# Tuning a minibinder against RsbS

The target is the RsbT antagonist protein RsbS from Eubacteriales.

Target sequence: MGKIPIIKIRNFLIVSLDGDLTDKSAIKLQSDILNKVYENTVKGVLIDISILDMVDSYLGKIIADMSAMIKLLGAETVLVGMKPNVAITLVEMGFNIDGIATSMNVETGIEMLENIIKSNAIQEVFFNELLKVRNDDM

Starting binder sequence: DEDERDQRMVELVLLFRRAVERGDFELAREAYDEIVEFADDDPDGEELVARLRRALRRFRRRLRRQ

Modelled complex:
């Protein structure tokens, strides 16, 4: 029953899943990631699944549910190193994966997250400036 | 190279899934067709194509029933 380390680098969490994840350890990992996102200034979570040759329905559900909850907390998720057969398995299971990004490796995933975060910040500034203009015109 | 090819394949599979989620059969079929092209002569690719073809057929049947 090994603990899966959660590494924080800048505003990102990095977690690597291996093939030995049990039901208990998956639930614990999900809880630990969500708590860290909630308690910290975390803007993105990279979940490295590059060593997974297979995903079962339980692990697929954990990944999908965790990603949705991370989004609700205001952060983004990138799945790193997903293999094609894992991707099709997730499709066959019918999980909602809209809004989950993928990348080849951690470096590319960090770049993707930084671009998403930059784009969101620009939109927020523009929206706030638009609100100022509308209020002044009244 | 090989990692880039795998990532492109994953992106196409997820595009297919998003098209299914949105009820867009034409987009799902286009993604499937691209995957078929990428899976040329690879035994692992042939299995992936077969699995996705079944998903596409199920999607079409669901759309017919509304």
């Amino acid at each position: 029953m090994g603990k899966i380390p959660i590494i924080k680098i800048r505003n990102f969490l990095i977690v690597s899943l291996d093939g030995d994840l049990t039901d208990k350890s998956a639930i614990k990992l999900q809880s630990d990631i969500l708590n860290k996102v909630y308690e910290n200034t975390v803007k993105g979570v990279l979940i490295d699944i590059s060593i997974l040759d297979m995903v079962d329905s339980y692990l697929g559900k954990i990944i999908a549910d965790m990603s949705a909850m991370i989004k609700l907390l205001g952060a983004e998720t990138v799945l790193v190193g997903m293999k094609p057969n894992v991707a099709i398995t997730l499709v066959e299971m019918g999980f909602n994966i809209d809004g989950i990004a993928t990348s080849m490796n951690v470096e590319t995933g960090i770049e993707m997250l930084e671009n998403i975060i930059k784009s969101n910040a620009i939109q927020e500034v523009f929206f706030n400036e638009l609100l100022k203009v509308r209020n002044d015109d009244m | 190279d090989e990692d880039e090819r795998d990532q492109r394949m994953v992106e196409l599979v997820l595009l297919f899934r998003r098209a299914v989620e949105r009820g867009d059969f034409e987009l799902a079929r286009e993604a499937y067709d691209e995957i078929v092209e990428f899976a040329d002569d690879d035994p692992d690719g042939e299995e992936l194509v077969a699995r996705l073809r079944r998903a596409l057929r199920r999607f079409r049947r669901r759309l017919r029933r509304q």

All structures and outcomes here reflect how a computer model sees the interface, and none is a laboratory measurement.

## Helix 1 and the target's loops

In the binder's helix 1, Asp3 grazes target Met104, while Gln7 hydrogen-bonds to target Thr102, including its backbone, and rests against Ser103 and Met104. What happens with Asp3Tyr and Gln7Met together?

Prediction: Predicted affinity decreases sharply, and the candidate has no reliable bound pose. Methionine cannot replace glutamine's hydrogen bonds, a plausible cause, though the bulky tyrosine may also contribute.

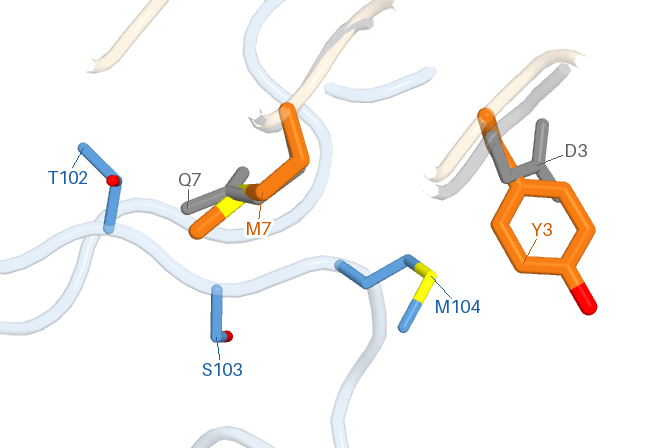
Gln7Met and Asp3Tyr by target Thr102, Ser103 and Met104, with old side chains gray, new ones orange and target residues blue. In every panel, a dashed line is a polar contact in that particular model; some don't hold up in repeat predictions, and the text doesn't count them.

Farther along helix 1, Glu21 lies near the similarly charged target Asp98. What does Glu21Ala do?

Prediction: Predicted affinity holds about level. Alanine makes no lasting target contact, so removing the repulsion appears insufficient by itself.

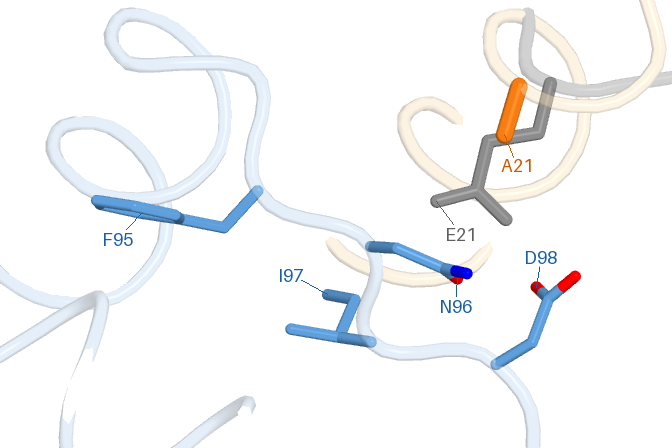
Glu21Ala near target Asn96, Ile97 and Asp98.

## Contacts along helices 1 and 3

Binder Arg51, in helix 3, leans on target Ile88 and Glu92, hydrogen-bonds to Thr89 and forms a salt bridge with Glu92. How does Arg51Lys fare?

Prediction: The swap decreases predicted affinity. Lysine keeps the packing and salt bridge but loses the bond to target Thr89, and binder Val10 loses touch with target Lys83. Arginine's branched tip probably serves two polar partners better than lysine's single amine.

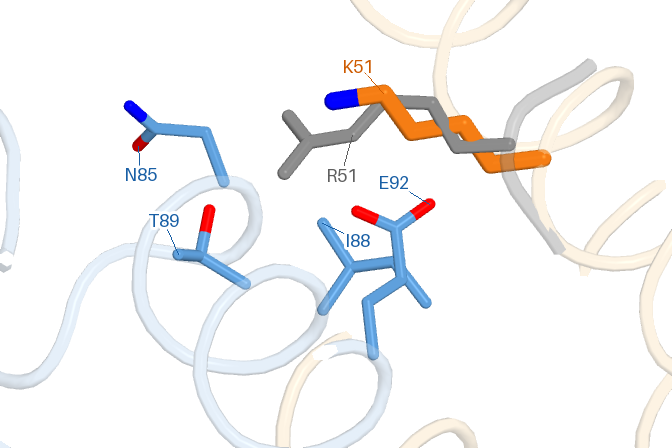
Arg51Lys beside target Ile88, Thr89 and Glu92.

Binder Glu21 still sits close to target Asp98. What follows from Glu21Arg?

Prediction: Predicted affinity increases, and this candidate becomes the parent sequence for subsequent swaps. Arginine lies against target Asp98 and forms a salt bridge with it. Since alanine made little difference, the gain likely comes from the new attraction.

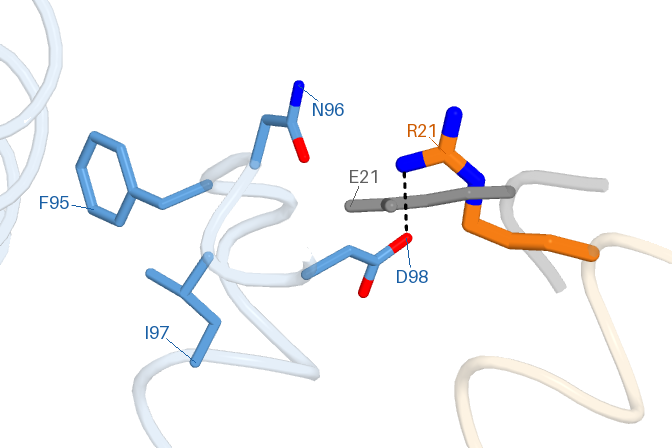
Glu21Arg near target Asn96, Ile97 and Asp98.

Binder Asp3 only brushes target Met104. What is the effect of Asp3Gln alone?

Prediction: There is little change in predicted affinity, and the parent sequence stays. The longer glutamine settles against target Met104, but this contact seems to add little.

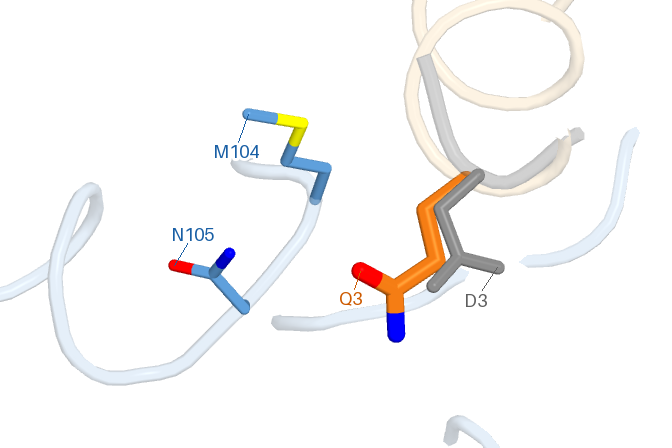
Asp3Gln near target Met104 and Asn105.

Neither Asp24, in a binder loop, nor Ala55, in helix 3, consistently touches the target. What do Asp24Ser and Ala55Leu do together?

Prediction: The pair increases predicted affinity, and both swaps join the parent sequence. Ser24 still has no stable contact, while Leu55 reaches target Glu92. Its larger side chain may cover more target surface, but neither swap is tested alone.

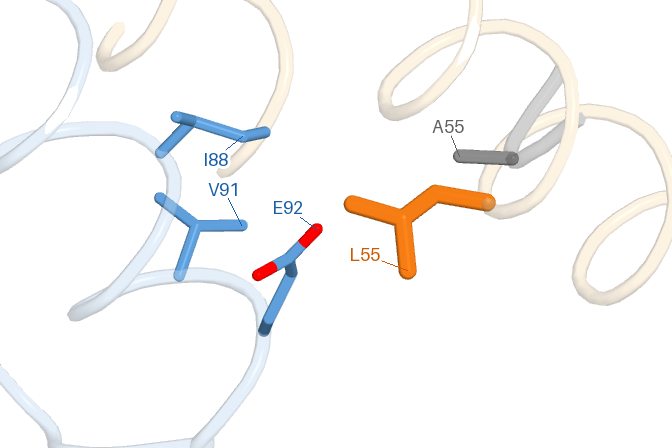
Ala55Leu by target Ile88, Val91 and Glu92.

Binder Glu4, in helix 1, rests on target Met104, and binder Arg51 engages target Ile88, Thr89 and Glu92. What comes of Glu4Asp with Arg51Leu?

Prediction: A large decrease in predicted affinity follows, with no dependable pose. Leucine can form neither of arginine's polar bonds, which fits the setback with lysine, although shortening Glu4 could matter too.

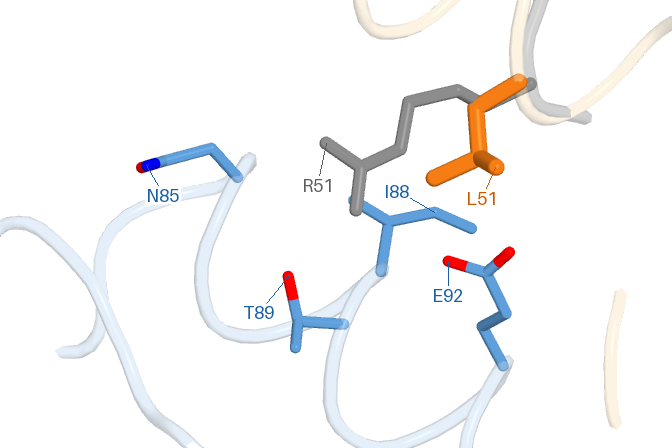
Arg51Leu beside target Ile88, Thr89 and Glu92.

Binder Leu52, in helix 3, sits against target Ile88, and binder Glu4 against target Met104. How does Glu4Asp fare alongside Leu52Trp?

Prediction: Predicted affinity decreases steeply, and the model cannot place the binder with confidence. Tryptophan may be too large for this spot. However, Glu4Asp appears in this candidate and the previous one, so it could contribute to both results.

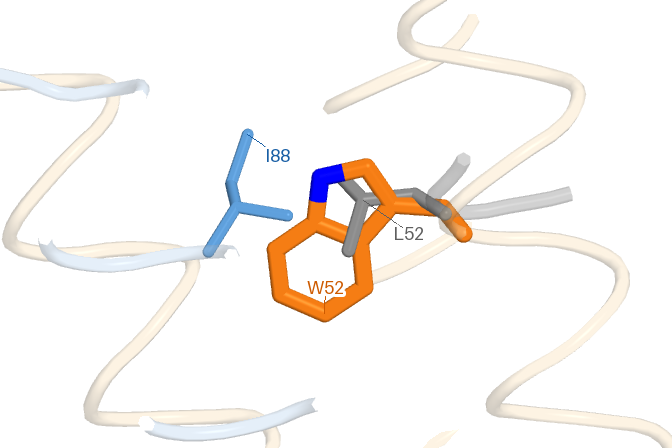
Leu52Trp next to target Ile88.

In helix 1, Arg17 touches target Val91, hydrogen-bonds to the Phe95 backbone and forms a salt bridge with Asp98. Binder Arg18 just skims that same Asp98. What results from Arg17Ser and Arg18Lys?

Prediction: Here predicted affinity increases, and the parent sequence takes both swaps. Ser17 gives up the polar bonds but touches target Val91 and Asp98. Lys18 now rests on target Asp98, and binder Arg21 gains contact with target Asn96. Thinning a cluster of arginines may let the remaining side chains fit better, though the two swaps cannot be separated.

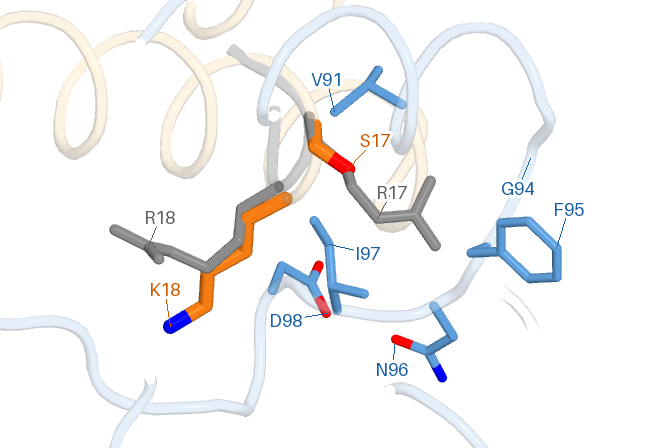
Arg17Ser and Arg18Lys near target Val91, Phe95, Asn96 and Asp98.

## The rim and the binder's outlying positions

Binder Asp3 makes glancing contact with target Met104, and Gly45, in helix 3, has no regular target partner. What about Asp3Gln with Gly45Leu?

Prediction: Predicted affinity is essentially unchanged, so neither swap is kept. Gln3 again meets target Met104, while Leu45 finds no partner, which may explain why its added bulk brings nothing.

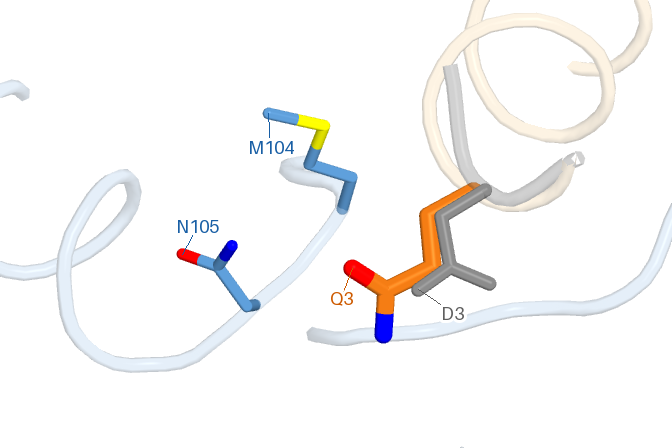
Asp3Gln near target Met104 and Asn105.

Binder Arg60, late in helix 3, has no sustained target contact. What does Arg60Lys do?

Prediction: The swap leaves predicted affinity about where it was. Lysine keeps the charge and also stays off the target, so the interface probably feels little difference.

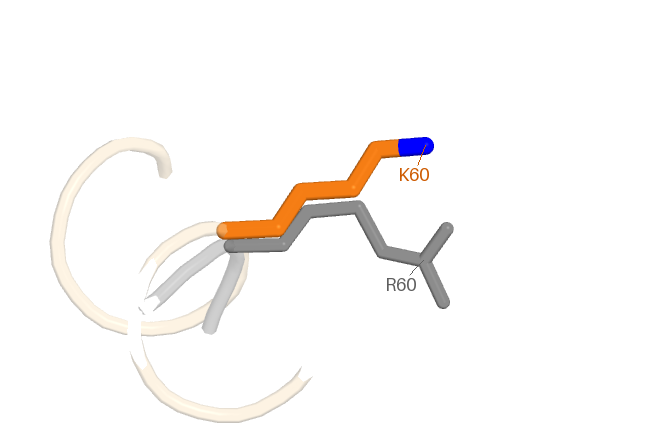
Arg60Lys, with no target residue close enough to draw.

Asp6, in helix 1, lies against target Pro84, while binder Gly45 lacks a stable contact. What happens with Asp6Asn and Gly45Leu?

Prediction: No clear shift in predicted affinity emerges. Asn6 keeps the contact with target Pro84, Leu45 remains unengaged, and binder Arg51 adds packing against target Glu92. The proline contact seems not to need a charge.

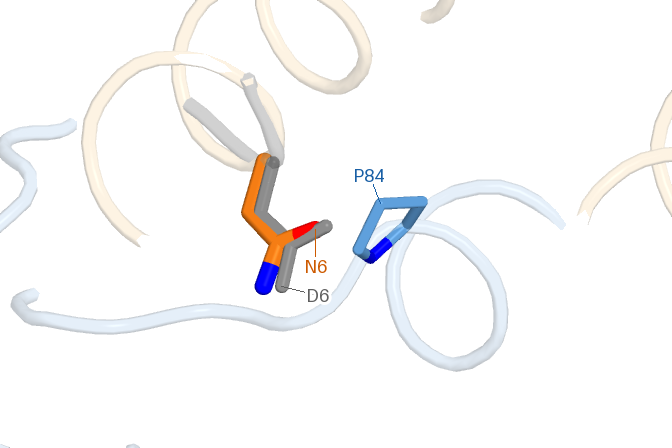
Asp6Asn beside target Pro84.

## Around target Val91 and Thr102

Binder Ser17 touches target Val91 and Asp98, and binder Leu55 touches target Glu92. How do Ser17Thr and Leu55Phe fare together?

Prediction: Predicted affinity decreases, so the parent sequence stands. Thr17 keeps target Val91 but loses Asp98, while Phe55 touches both Val91 and Glu92. Binder Leu14 also gains target Thr102, and binder Phe16 gains target Val91. More contact need not mean a better fit: the larger side chains may crowd this patch, but either swap could be responsible.

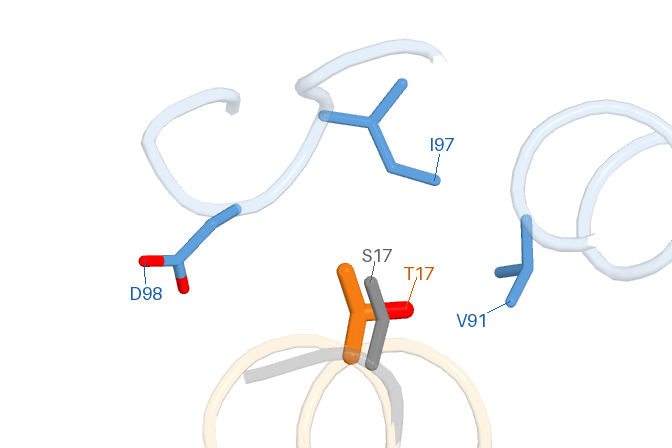
Ser17Thr near target Val91, Ile97 and Asp98.

Asp41, in a binder loop, makes no persistent target contact. What does reversing its charge with Asp41Arg do?

Prediction: Predicted affinity stays much the same. Arginine finds no partner either, presumably because the loop is too far from the target.

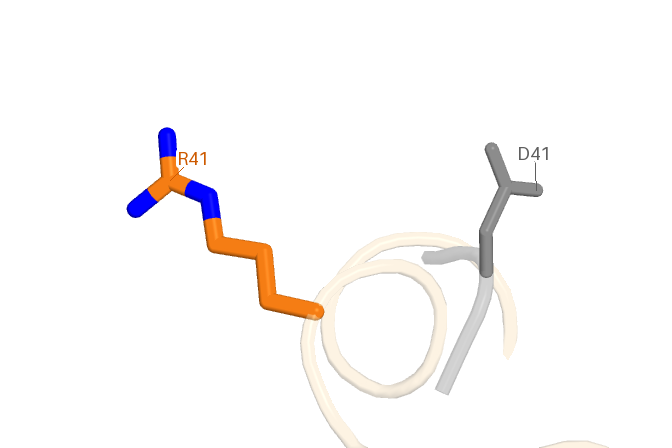
Asp41Arg, with the old binder laid onto the new pose and no target residue near enough to draw.

In helix 1, Asp3 lightly touches target Met104, and Leu14 nestles against target Ile97. What follows from Asp3Val with Leu14Met?

Prediction: The candidate roughly matches the parent sequence in predicted affinity and is set aside. Val3 rests on target Met104, and Met14 reaches target Thr102 as well as Ile97. Both sites appear to tolerate these nonpolar side chains without clear benefit.

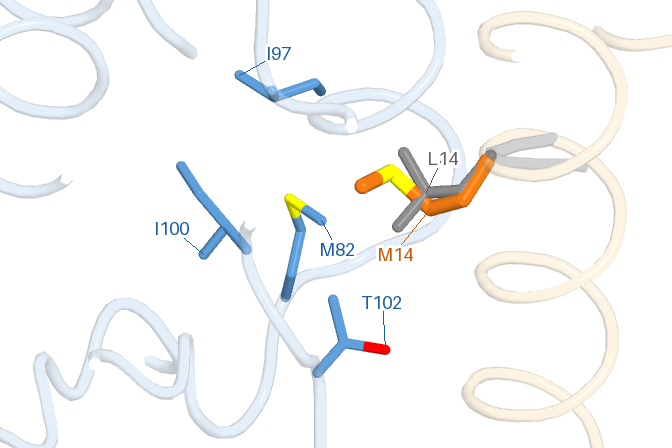
Leu14Met among target Met82, Ile97, Ile100 and Thr102.

Binder Gln7 hydrogen-bonds to target Thr102 and lies along Thr102, Ser103 and Met104, while binder Leu52 contacts target Ile88. What do Gln7Arg and Leu52Gly do?

Prediction: Together they decrease predicted affinity and are not kept. Arg7 retains only target Met104, and Gly52 scarcely reaches target Ile88, although binder Leu55 now does. Binder Glu4 loses target Met104, and binder Val10 loses target Thr102. Lost hydrogen bonds, lost packing and glycine's tendency to loosen helices could all contribute.

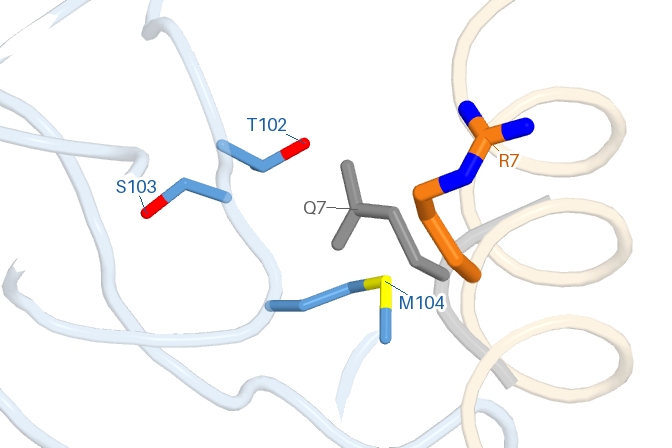
Gln7Arg by target Thr102, Ser103 and Met104.

## What the target wants from a binder

The best design carries Arg17Ser, Arg18Lys, Glu21Arg, Asp24Ser and Ala55Leu. Its interface is modelled with confidence, and its predicted affinity is far above that of the starting binder.

Final binder sequence: DEDERDQRMVELVLLFSKAVRRGSFELAREAYDEIVEFADDDPDGEELVARLRRLLRRFRRRLRRQ

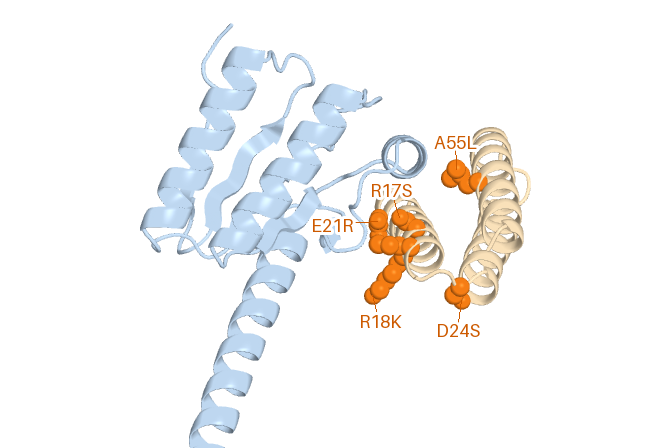
The whole final complex, with the target pale blue, the binder pale orange and side chains that differ from the start as orange spheres.

The predictions favor a nonpolar center, with binder Met9, Val10, Val13, Leu14, Leu48 and Leu52 covering target Met82, Pro84, Ala87, Ile88 and Ile97. Of these binder positions, only 14 and 52 are varied. Polar anchors flank this center: binder Gln7 bonds to target Thr102, Arg51 to target Thr89 and Glu92, and Arg21 to target Asn96 and Asp98. Small Ser17 paired with Lys18 is also favored, as is Leu55 paired with Ser24.

The predictions argue against lysine at binder position 51 and, less firmly because the swaps come in pairs, against leucine there, replacing Gln7, shortening Glu4, putting tryptophan or glycine at 52, or enlarging 17 and 55 together. Swaps at 41, 45 and 60, which lack steady target contacts, bring no clear predicted gain.